The target is a ThiS family protein from Streptococcus, possibly just one domain of it. The site is a patch of strands and adjoining loops that includes a stretch near the C-terminus. The binder is an antibody Fv, with its heavy chain (HC) and light chain (LC) each numbered sequentially.

Target sequence: MKFKYLSKEVDYTTDNLESGINYLIEIDSEFKDTFLDKNGKLKWNCIIAKNGSILDFKRDNLAVVDIQPTDELFLMLQLSGG

Starting Fv: VH: QVQLQESGPGLVKPSETLSLTCTVSGGSISSEYILWGWIRQPPGKGLEWIGSILASGVLFYNPSLKSRVTISVDTSKNQFSLKMNSMTAADTAVYYCARDLGDGDDELKGEIVHAIEYWGQGTLVTVSS VL: QSALTQPPSVSGAPGQRVAISCTGSSADDDYGDDVHWYQQLPRTAPKLLIYGNDKRPSGVPDRFSGSQSGTSASLVITGLQPEDEADYFCQSWDRSIYGIVFGTGTKVTVL

The two are predicted to dock like this:
Amino acid sequence: MKFKYLSKEVDYTTDNLESGINYLIEIDSEFKDTFLDKNGKLKWNCIIAKNGSILDFKRDNLAVVDIQPTDELFLMLQLSGG
Amino acid sequence: QVQLQESGPGLVKPSETLSLTCTVSGGSISSEYILWGWIRQPPGKGLEWIGSILASGVLFYNPSLKSRVTISVDTSKNQFSLKMNSMTAADTAVYYCARDLGDGDDELKGEIVHAIEYWGQGTLVTVSS
Amino acid sequence: QSALTQPPSVSGAPGQRVAISCTGSSADDDYGDDVHWYQQLPRTAPKLLIYGNDKRPSGVPDRFSGSQSGTSASLVITGLQPEDEADYFCQSWDRSIYGIVFGTGTKVTVL
């Protein structure tokens, strides 16, 4: 699986979004500081695109999201006002 | 300095496909964090967002239109496009291309914005036999 | 589909104050989406008037102001002038659809 965020690319073999996010938290403090809230959850304004299509997910339940090891995930933050 | 210009046919027959292109000048479609959008306005009515695209090809669609709409980007031509199939009289509207308020530096923060700063002049598309 | 409700019209005499409300259910999802406002003069493209609830782009007079409280936003025009006669649209983001939503539009008439 390829993770894209903050103009970075990270490869990690997984079929589980929670495992992938936990890996990014472990290896990249900038990812953690940018995308996680004070409770260690993905920020409420985090958007993930799977292979160019918006992935619908609940940030309280990342383990059940339908992803494959060959997917490309693009992570971004939505701002309200610019 | 950014300028947007819509191009395409002003008349479409019922059941046919609308094809519009927006040409961008004074800036480039290169940032992965700038939304490029299509918005329409039926005569005398309100604004309806159709969809938006990032330079990476990531797509955002109005759910009510998603089944009929294709938006694409060609970064080499500095253009993005709208195709809408199965056109009806209800689709008669002015079609605008648009760019959000972002300045391209938001990639260091991983941020996208949704306020629209740049609008094309609009092109009237009439659906009539 | 539009999820933001605006009054269809408001009117005022020159020099008066008018207010336009913008209400929507999408703002109640606890992420505090900002509201933006557009002015559309007759036969022209919309123009960004207010962004981020209360910020004015360069060139927008300070008689235009915006605010947001709870699920409601407001655009206020003070010192109403004949050139303010236009349609006004609010706009926000709906996280449930990952998309832009516009308000229903308000025609401002200067008497």
């Amino acid at each position: 699986m390829k993770f894209k965020y903050l103009s970075k690319e990270v490869d990690y073999t997984t079929d589980n979004l929670e495992s992938g996010i936990n890996y990014l938290i472990e290896i990249d403090s900038e990812f953690k500081d940018t995308f996680l809230d004070k409770n260690g959850k993905l920020k409420w304004n985090c958007i993930i695109a799977k292979n160019g299509s918006i992935l619908d997910f609940k940030r309280d339940n990342l383990a059940v999201v339908d992803i494959q090891p060959t997917d490309e995930l693009f992570l971004m933050l939505q701002l309200s006002g610019g | 300095q950014v300028q947007l210009q819509e191009s395409g046919p002003g008349l479409v027959k019922p059941s046919e496909t609308l094809s519009l292109t927006c040409t961008v000048s004074g800036g480039s479609i290169s940032s992965e964090y700038i939304l490029w959008g299509w918005i329409r306005q039926p005569p005398g009515k309100g604004l309806e967002w159709i969809g938006s695209i990032l330079a990476s090809g990531v797509l955002f669609y109005n759910p009510s239109l998603k089944s009929r709409v294709t938006i694409s980007v060609d970064t080499s031509k500095n253009q993005f496009s709208l195709k809408m199939n199965s056109m009806t009289a209800a689709d008669t509207a002015v079609y605008y291309c648009a760019r959000d308020l972002g300045d391209g530096d938001d990639e260091l923060k991983g941020e996208i914005v949704h306020a629209i700063e740049y609008w094309g002049q609009g092109t009237l598309v009439t659906v009539s036999s | 589909q539009s999820a933001l409700t605006q009054p269809p019209s408001v009117s005022g005499a020159p020099g008066q104050r008018v207010a336009i409300s913008c209400t929507g259910s999408s703002a109640d999802d606890d992420y505090g989406d900002d509201v933006h406002w557009y002015q559309q003069l007759p036969r022209t493209a919309p123009k960004l008037l207010i962004y981020g609830n209360d910020k004015r782009p360069s060139g927008v007079p300070d008689r235009f102001s915006g605010s947001q409280s709870g699920t409601s936003a407001s655009l206020v025009i003070t010192g109403l002038q004949p050139e303010d006669e236009a349609d006004y649209f609010c706009q926000s983001w709906d996280r449930s659809i990952y998309g832009i939503v516009f308000g229903t539009g308000t025609k401002v008439t200067v008497l």

All complexes here are modeled, and the binding outcomes are predicted from them, not measured. Each variant is built on the baseline, meaning the best design so far. At the outset, CDR-H3 runs along target Leu77 to Ser80, CDR-H2 covers target Ala49, Ile54, Phe74 and Met76, and the LC reaches target Trp44, Ile47 and Gly81.

With LC D33T in place, the binder is predicted to match the baseline. In CDR-L1, Asp33 only grazes target Trp44, Gln78 and Ser80, and threonine just brushes Trp44. Such a peripheral residue probably has little to lose. The baseline stays.

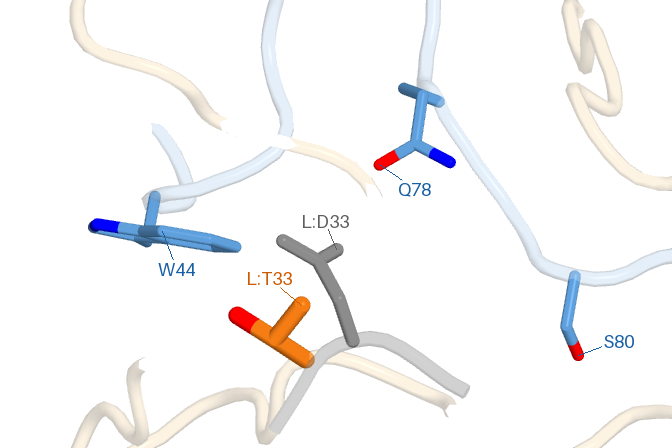
LC D33T near target Trp44, Gln78 and Ser80, with the old side chain gray, the new one orange and target residues blue. Dashes in these pictures mark polar contacts in a single prediction; the discussion ignores those that don't recur across predictions.

As a result of HC L101I+E111M+I112V, all in CDR-H3, predicted affinity is essentially neither gained nor lost. Met111 adds target Leu77 to the Leu79 contact that glutamate made, while Ile101 stays clear of the target. Val112 preserves isoleucine's packing and both backbone hydrogen bonds to target Leu77 and Leu79, which may explain the tolerance. Nothing is carried forward.

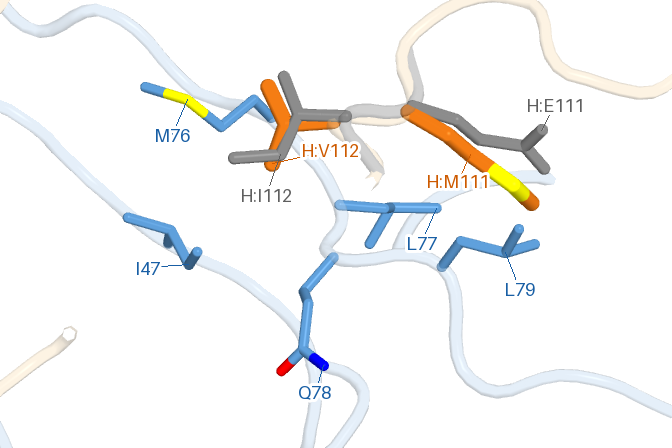
HC I112V and E111M beside target Met76 through Leu79.

The HC Y33R + LC R95K+Y98N variant is a far weaker predicted binder than the baseline. In CDR-H1, Tyr33 normally hydrogen-bonds to the target Leu6 backbone and leans on Phe74. In CDR-L3, Arg95 holds target Trp44, and Tyr98 covers Ile47 and Ile54. The variant cannot be placed reliably, so lost aromatic packing is only a plausible cause.

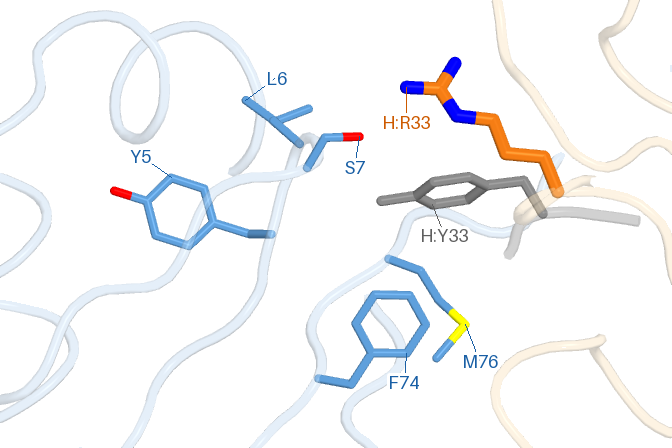
HC Y33R, laid onto the earlier design's pose, near target Leu6, Phe74 and Met76.

Relative to the baseline, HC L59M+E111P + LC Y98M is predicted to disfavor complex formation. HC Leu59 in CDR-H2 ordinarily pairs backbones with target Gly52, and HC Glu111 rests against target Leu79. The new binding geometry is uncertain. Proline could strain CDR-H3, or methionine could be a poor substitute for the LC Tyr98 ring.

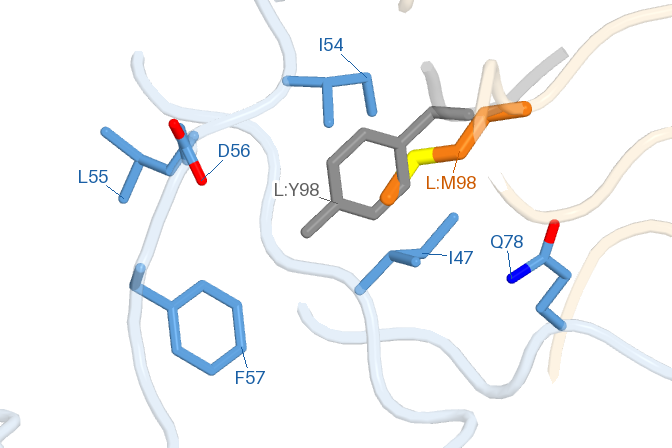
LC Y98M near target Ile47, Ile54 and Asp56.

With HC L108W+G110R + LC Y98L, the modeled binder falls far short of the baseline. In CDR-H3, Leu108 only skims target Leu6, while Gly110 makes a backbone hydrogen bond with target Leu77. No dependable pose emerges, so the effect of added bulk there cannot be separated from the loss of LC Tyr98.

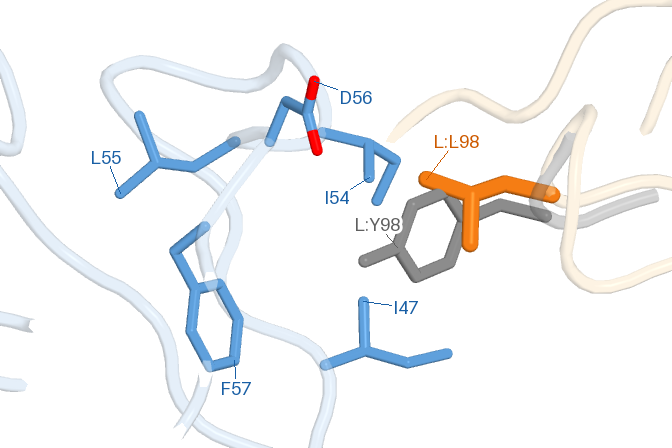
LC Y98L near target Ile47 and Ile54.

HC S56M+G110L + LC Y98R brings a large loss of predicted affinity. HC Ser56 in CDR-H2 has no stable contact to give up, making the other two mutations likelier suspects. Arginine seems ill suited to target Ile47 and Ile54, although the model is too uncertain to show where it goes. The starting design remains the baseline.

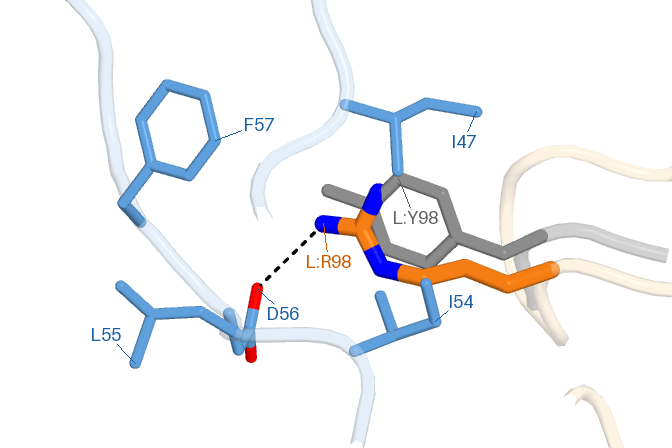
LC Y98R near target Ile47, Ile54 and Asp56.

The HC Y33M+E107N + LC D33G variant is about level with the baseline in predicted binding. HC Met33 trades tyrosine's hydrogen bond and target Phe74 contact for packing against Met76, so a different nonpolar contact may suffice. The other two positions were marginal already. Nearby, LC Trp93 picks up target Trp44 and Ile47. The variant is not kept.

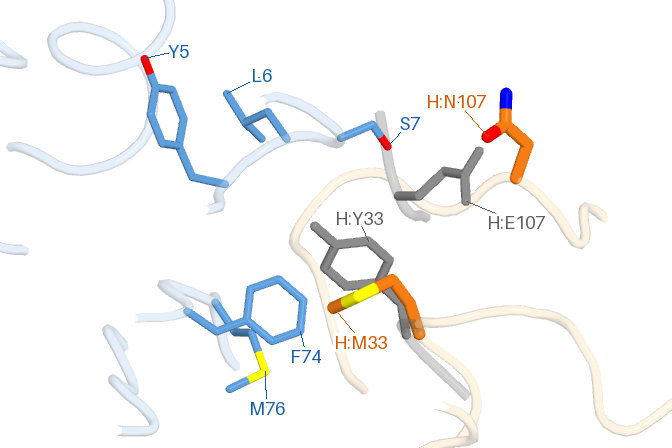
HC Y33M and E107N with target Leu6, Ser7, Phe74 and Met76.

HC L108Y+G110H + LC D34L is predicted to strongly favor complex formation. HC Tyr108 now lies against target Leu79. HC His110 gives up glycine's backbone bond, but contacts target Leu6 and hydrogen-bonds to Ser7. In CDR-L1, Leu34 loses aspartate's hydrogen bonds to target Ser80 and Gly81, yet still packs against both and adds Leu79. Better burial of that leucine is a reasonable explanation, though no single mutation can take the credit. This becomes the baseline.

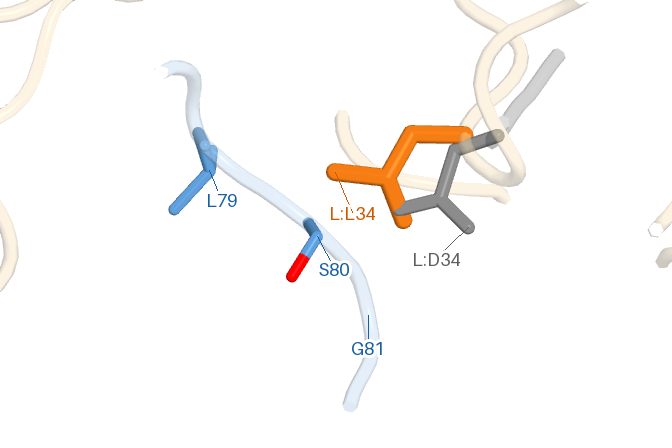
LC D34L against target Leu79, Ser80 and Gly81.

With HC V58L + LC D29T+Y98H, the binder is expected to underperform the new baseline by a wide margin. HC Val58 in CDR-H2 sits against target Ala49, and LC Asp29 in CDR-L1 hardly reaches target Trp44. Leucine might crowd the alanine, and histidine might cover the target's isoleucines poorly, but there is no trustworthy pose to check.

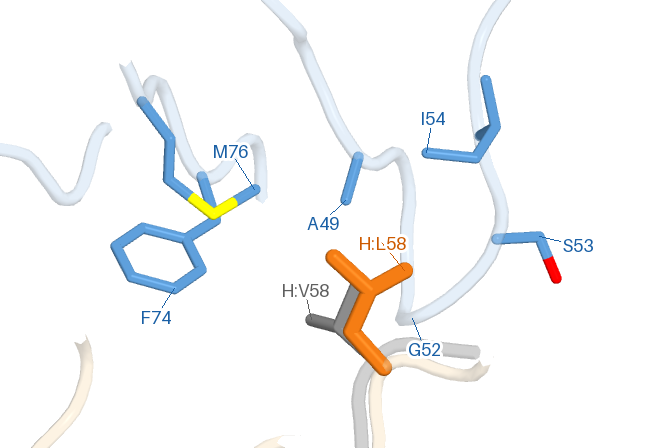
HC V58L near target Ala49, Gly52 and Phe74.

As a result of HC H114N alone, predicted affinity is gained. In CDR-H3, histidine packs against target Gln78 and hydrogen-bonds to it, whereas asparagine makes only glancing contact. Two LC hydrogen bonds to the target backbone also disappear, so the contacts do not explain the improvement. Asn114 is carried forward.

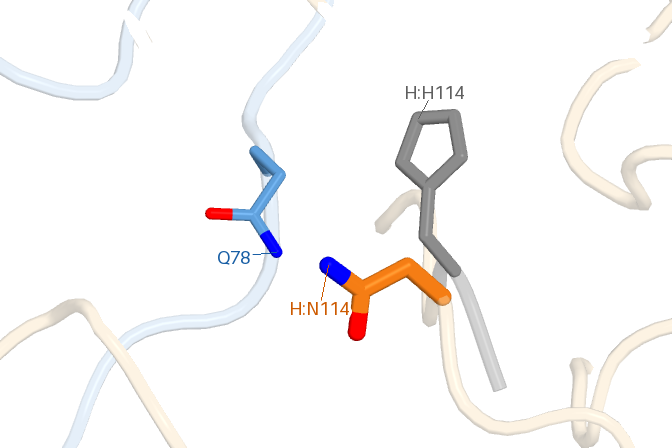
HC H114N beside target Gln78.

The HC L59T + LC Y31E+I100E variant is a stronger predicted binder than the baseline. In CDR-L1, Glu31 hydrogen-bonds to target Trp44 and packs against it and Gly82, where tyrosine made only light contact. HC Thr59 loses the backbone bond to target Gly52 in this model, and LC position 100 in CDR-L3 stays out of contact. HC Asn114 also gains a hydrogen bond to target Gln78. The source of the gain is unresolved, and all three mutations are kept.

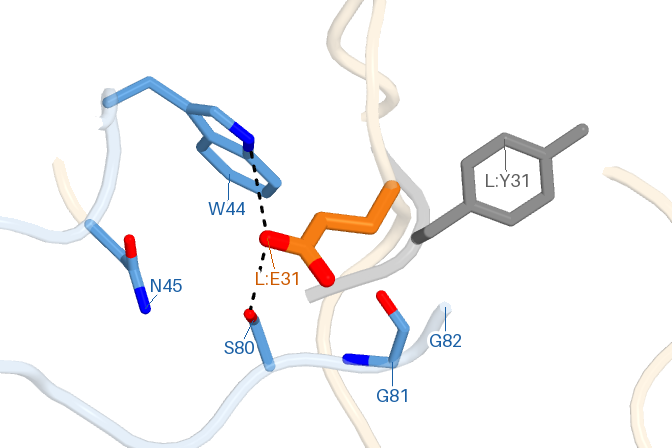
LC Y31E near target Trp44 and Gly82.

Relative to that baseline, HC E32F+G57Q + LC D28W disfavors the modeled complex. In CDR-H1, Phe32 still touches target Phe74 but cannot make glutamate's salt bridge to Lys4. In CDR-L1, Trp28 loses aspartate's contact with target Trp44, while CDR-H2 position 57 remains marginal. HC His110 also drops its bond to target Ser7. The new rings apparently offer nothing to offset these losses.

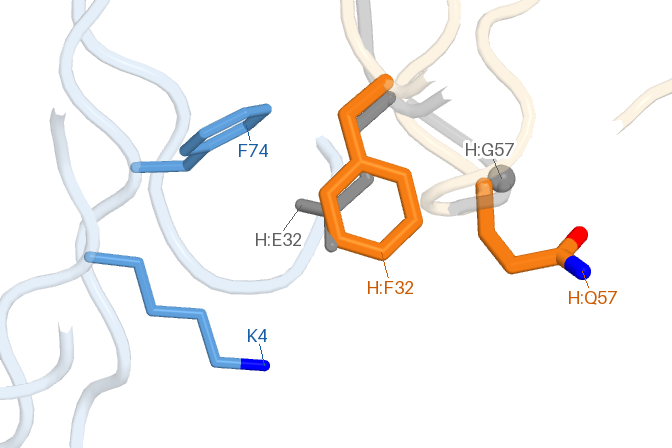
HC E32F and G57Q, shown with target Lys4 and Phe74.

With HC E111M+V113N + LC G32N, the binder is predicted to outbind the baseline. HC Met111 turns loose contact with target Leu77 and Leu79 into real packing, and HC Asn113 keeps valine's Leu79 contact. In CDR-L1, Asn32 gains a backbone hydrogen bond to target Gly81. Methionine suits those leucines, but it appeared earlier in a neutral variant, so its benefit may depend on context. All three join the baseline.

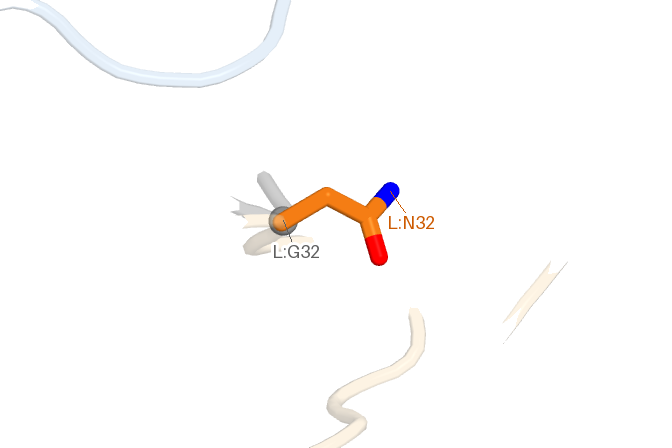
LC G32N, with no target residue close enough to be drawn.

HC G102T+H110G + LC Y98R costs predicted affinity. HC Gly110 recovers the backbone bond to target Leu77 but surrenders Leu6 and Ser7, and CDR-H3 position 102 makes no lasting contact either way. LC Arg98 forms a salt bridge with target Asp56, whereas tyrosine hydrogen-bonds to that residue and also covers Ile47 and Ile54. The charge pair seems insufficient to repay the combined losses.

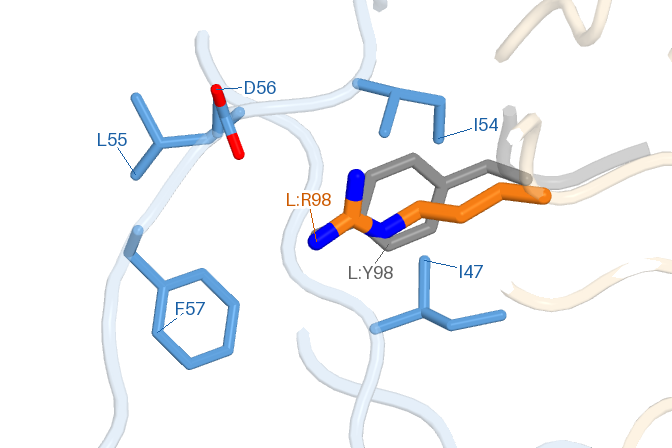
LC Y98R alongside target Ile47, Ile54 and Asp56.

The HC Y33H+L54F+Y108S variant is a much weaker binder in the prediction. His33 lets go of target Leu6 and Phe74, and Ser108 no longer reaches target Leu79. In CDR-H2, Phe54 only brushes target Met76, adding nothing over leucine. Removing two tyrosines from hydrophobic partners probably accounts for the drop, and the baseline stands.

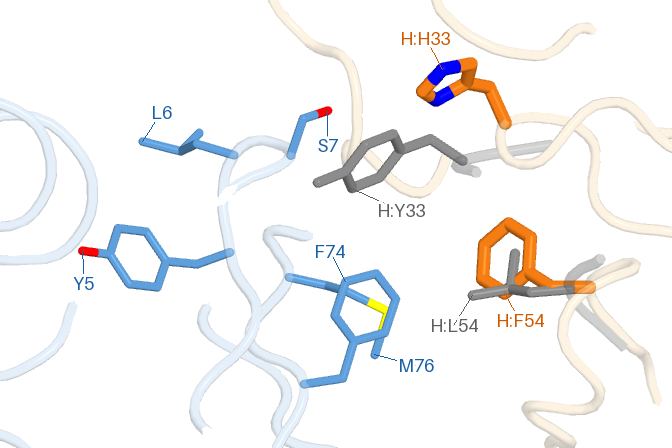
HC Y33H and L54F near target Leu6, Phe74 and Met76.

LC E31K is predicted to leave complex formation about unaffected. Lysine loses glutamate's packing against target Trp44 and finds no replacement. Since even a charge reversal is tolerated, Glu31 probably contributes little in this background. The baseline keeps glutamate.

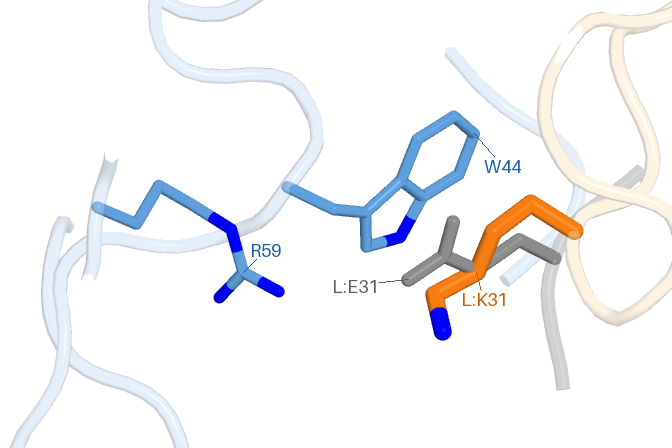
LC E31K with target Trp44 and Arg59.

With HC H110S + LC L34I+Y98E, predicted binding falls well below the baseline. HC Ser110 hydrogen-bonds to the target backbone at Leu6 and Leu77 and touches Phe35. However, LC Ile34 retains only target Ser80, and HC Tyr108 also slips off Leu79. LC Glu98 largely abandons the target's isoleucines and may be repelled by Asp56. The lost hydrophobic coverage likely outweighs the new bonds.

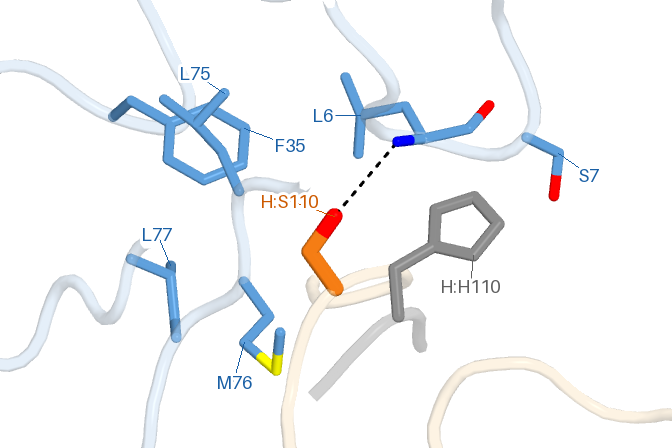
HC H110S among target Leu6, Ser7, Phe35 and Leu77.

As a result of HC H110R + LC E31Y+N32R, predicted affinity hardly moves. HC Arg110 keeps the target Leu6 contact and swaps the Ser7 hydrogen bond for a salt bridge to Glu30. LC Tyr31 rests on target Trp44, and LC Arg32 preserves the backbone bond to Gly81. These look like even exchanges, and they suggest arginine at 110 was not by itself the earlier problem. The baseline is unchanged.

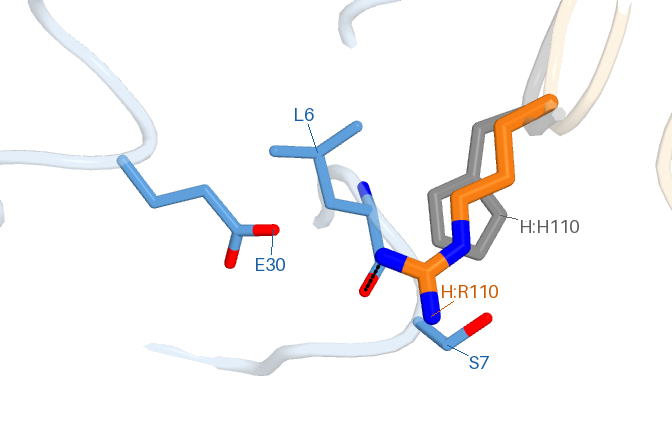
HC H110R near target Leu6, Ser7 and Glu30.

The best design overall therefore carries HC L59T+L108Y+G110H+E111M+V113N+H114N and LC Y31E+G32N+D34L+I100E. It is predicted to bind far better than the start, with a confidently modeled interface.

Final Fv: VH: QVQLQESGPGLVKPSETLSLTCTVSGGSISSEYILWGWIRQPPGKGLEWIGSILASGVTFYNPSLKSRVTISVDTSKNQFSLKMNSMTAADTAVYYCARDLGDGDDEYKHMINNAIEYWGQGTLVTVSS VL: QSALTQPPSVSGAPGQRVAISCTGSSADDDENDLVHWYQQLPRTAPKLLIYGNDKRPSGVPDRFSGSQSGTSASLVITGLQPEDEADYFCQSWDRSIYGEVFGTGTKVTVL

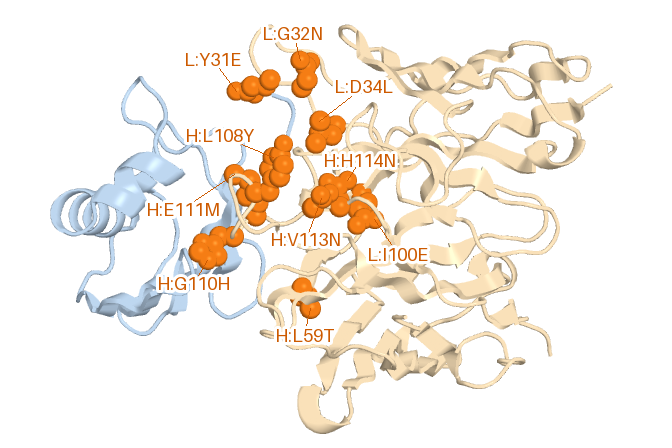
The final complex, with the target pale blue, the binder pale orange and side chains that differ from the start as orange spheres.

For this target, the predictions favor generous coverage of Leu79, with an aromatic at HC 108, leucine at LC 34, and support from HC Met111 and Asn113. They favor keeping the backbone pairing of HC 112 with target Leu77 and Leu79, where isoleucine or valine fits. Asparagine is preferred over histidine at HC 114, facing target Gln78, while histidine or arginine at HC 110 offers both packing against target Leu6 and a polar contact.

They also favor tyrosine at LC 98, which covers target Ile47 and Ile54 while hydrogen-bonding to Asp56. Every variant replacing it does worse, although each has other mutations too. HC 33 appears to suit tyrosine or methionine near target Phe74 and Met76, and HC Glu32 is worth keeping for its polar contacts. LC 31 and 33 look permissive. The main thing to avoid is stripping hydrophobic contact from the target's leucines and isoleucines, since new hydrogen bonds or salt bridges do not make up for it in these models.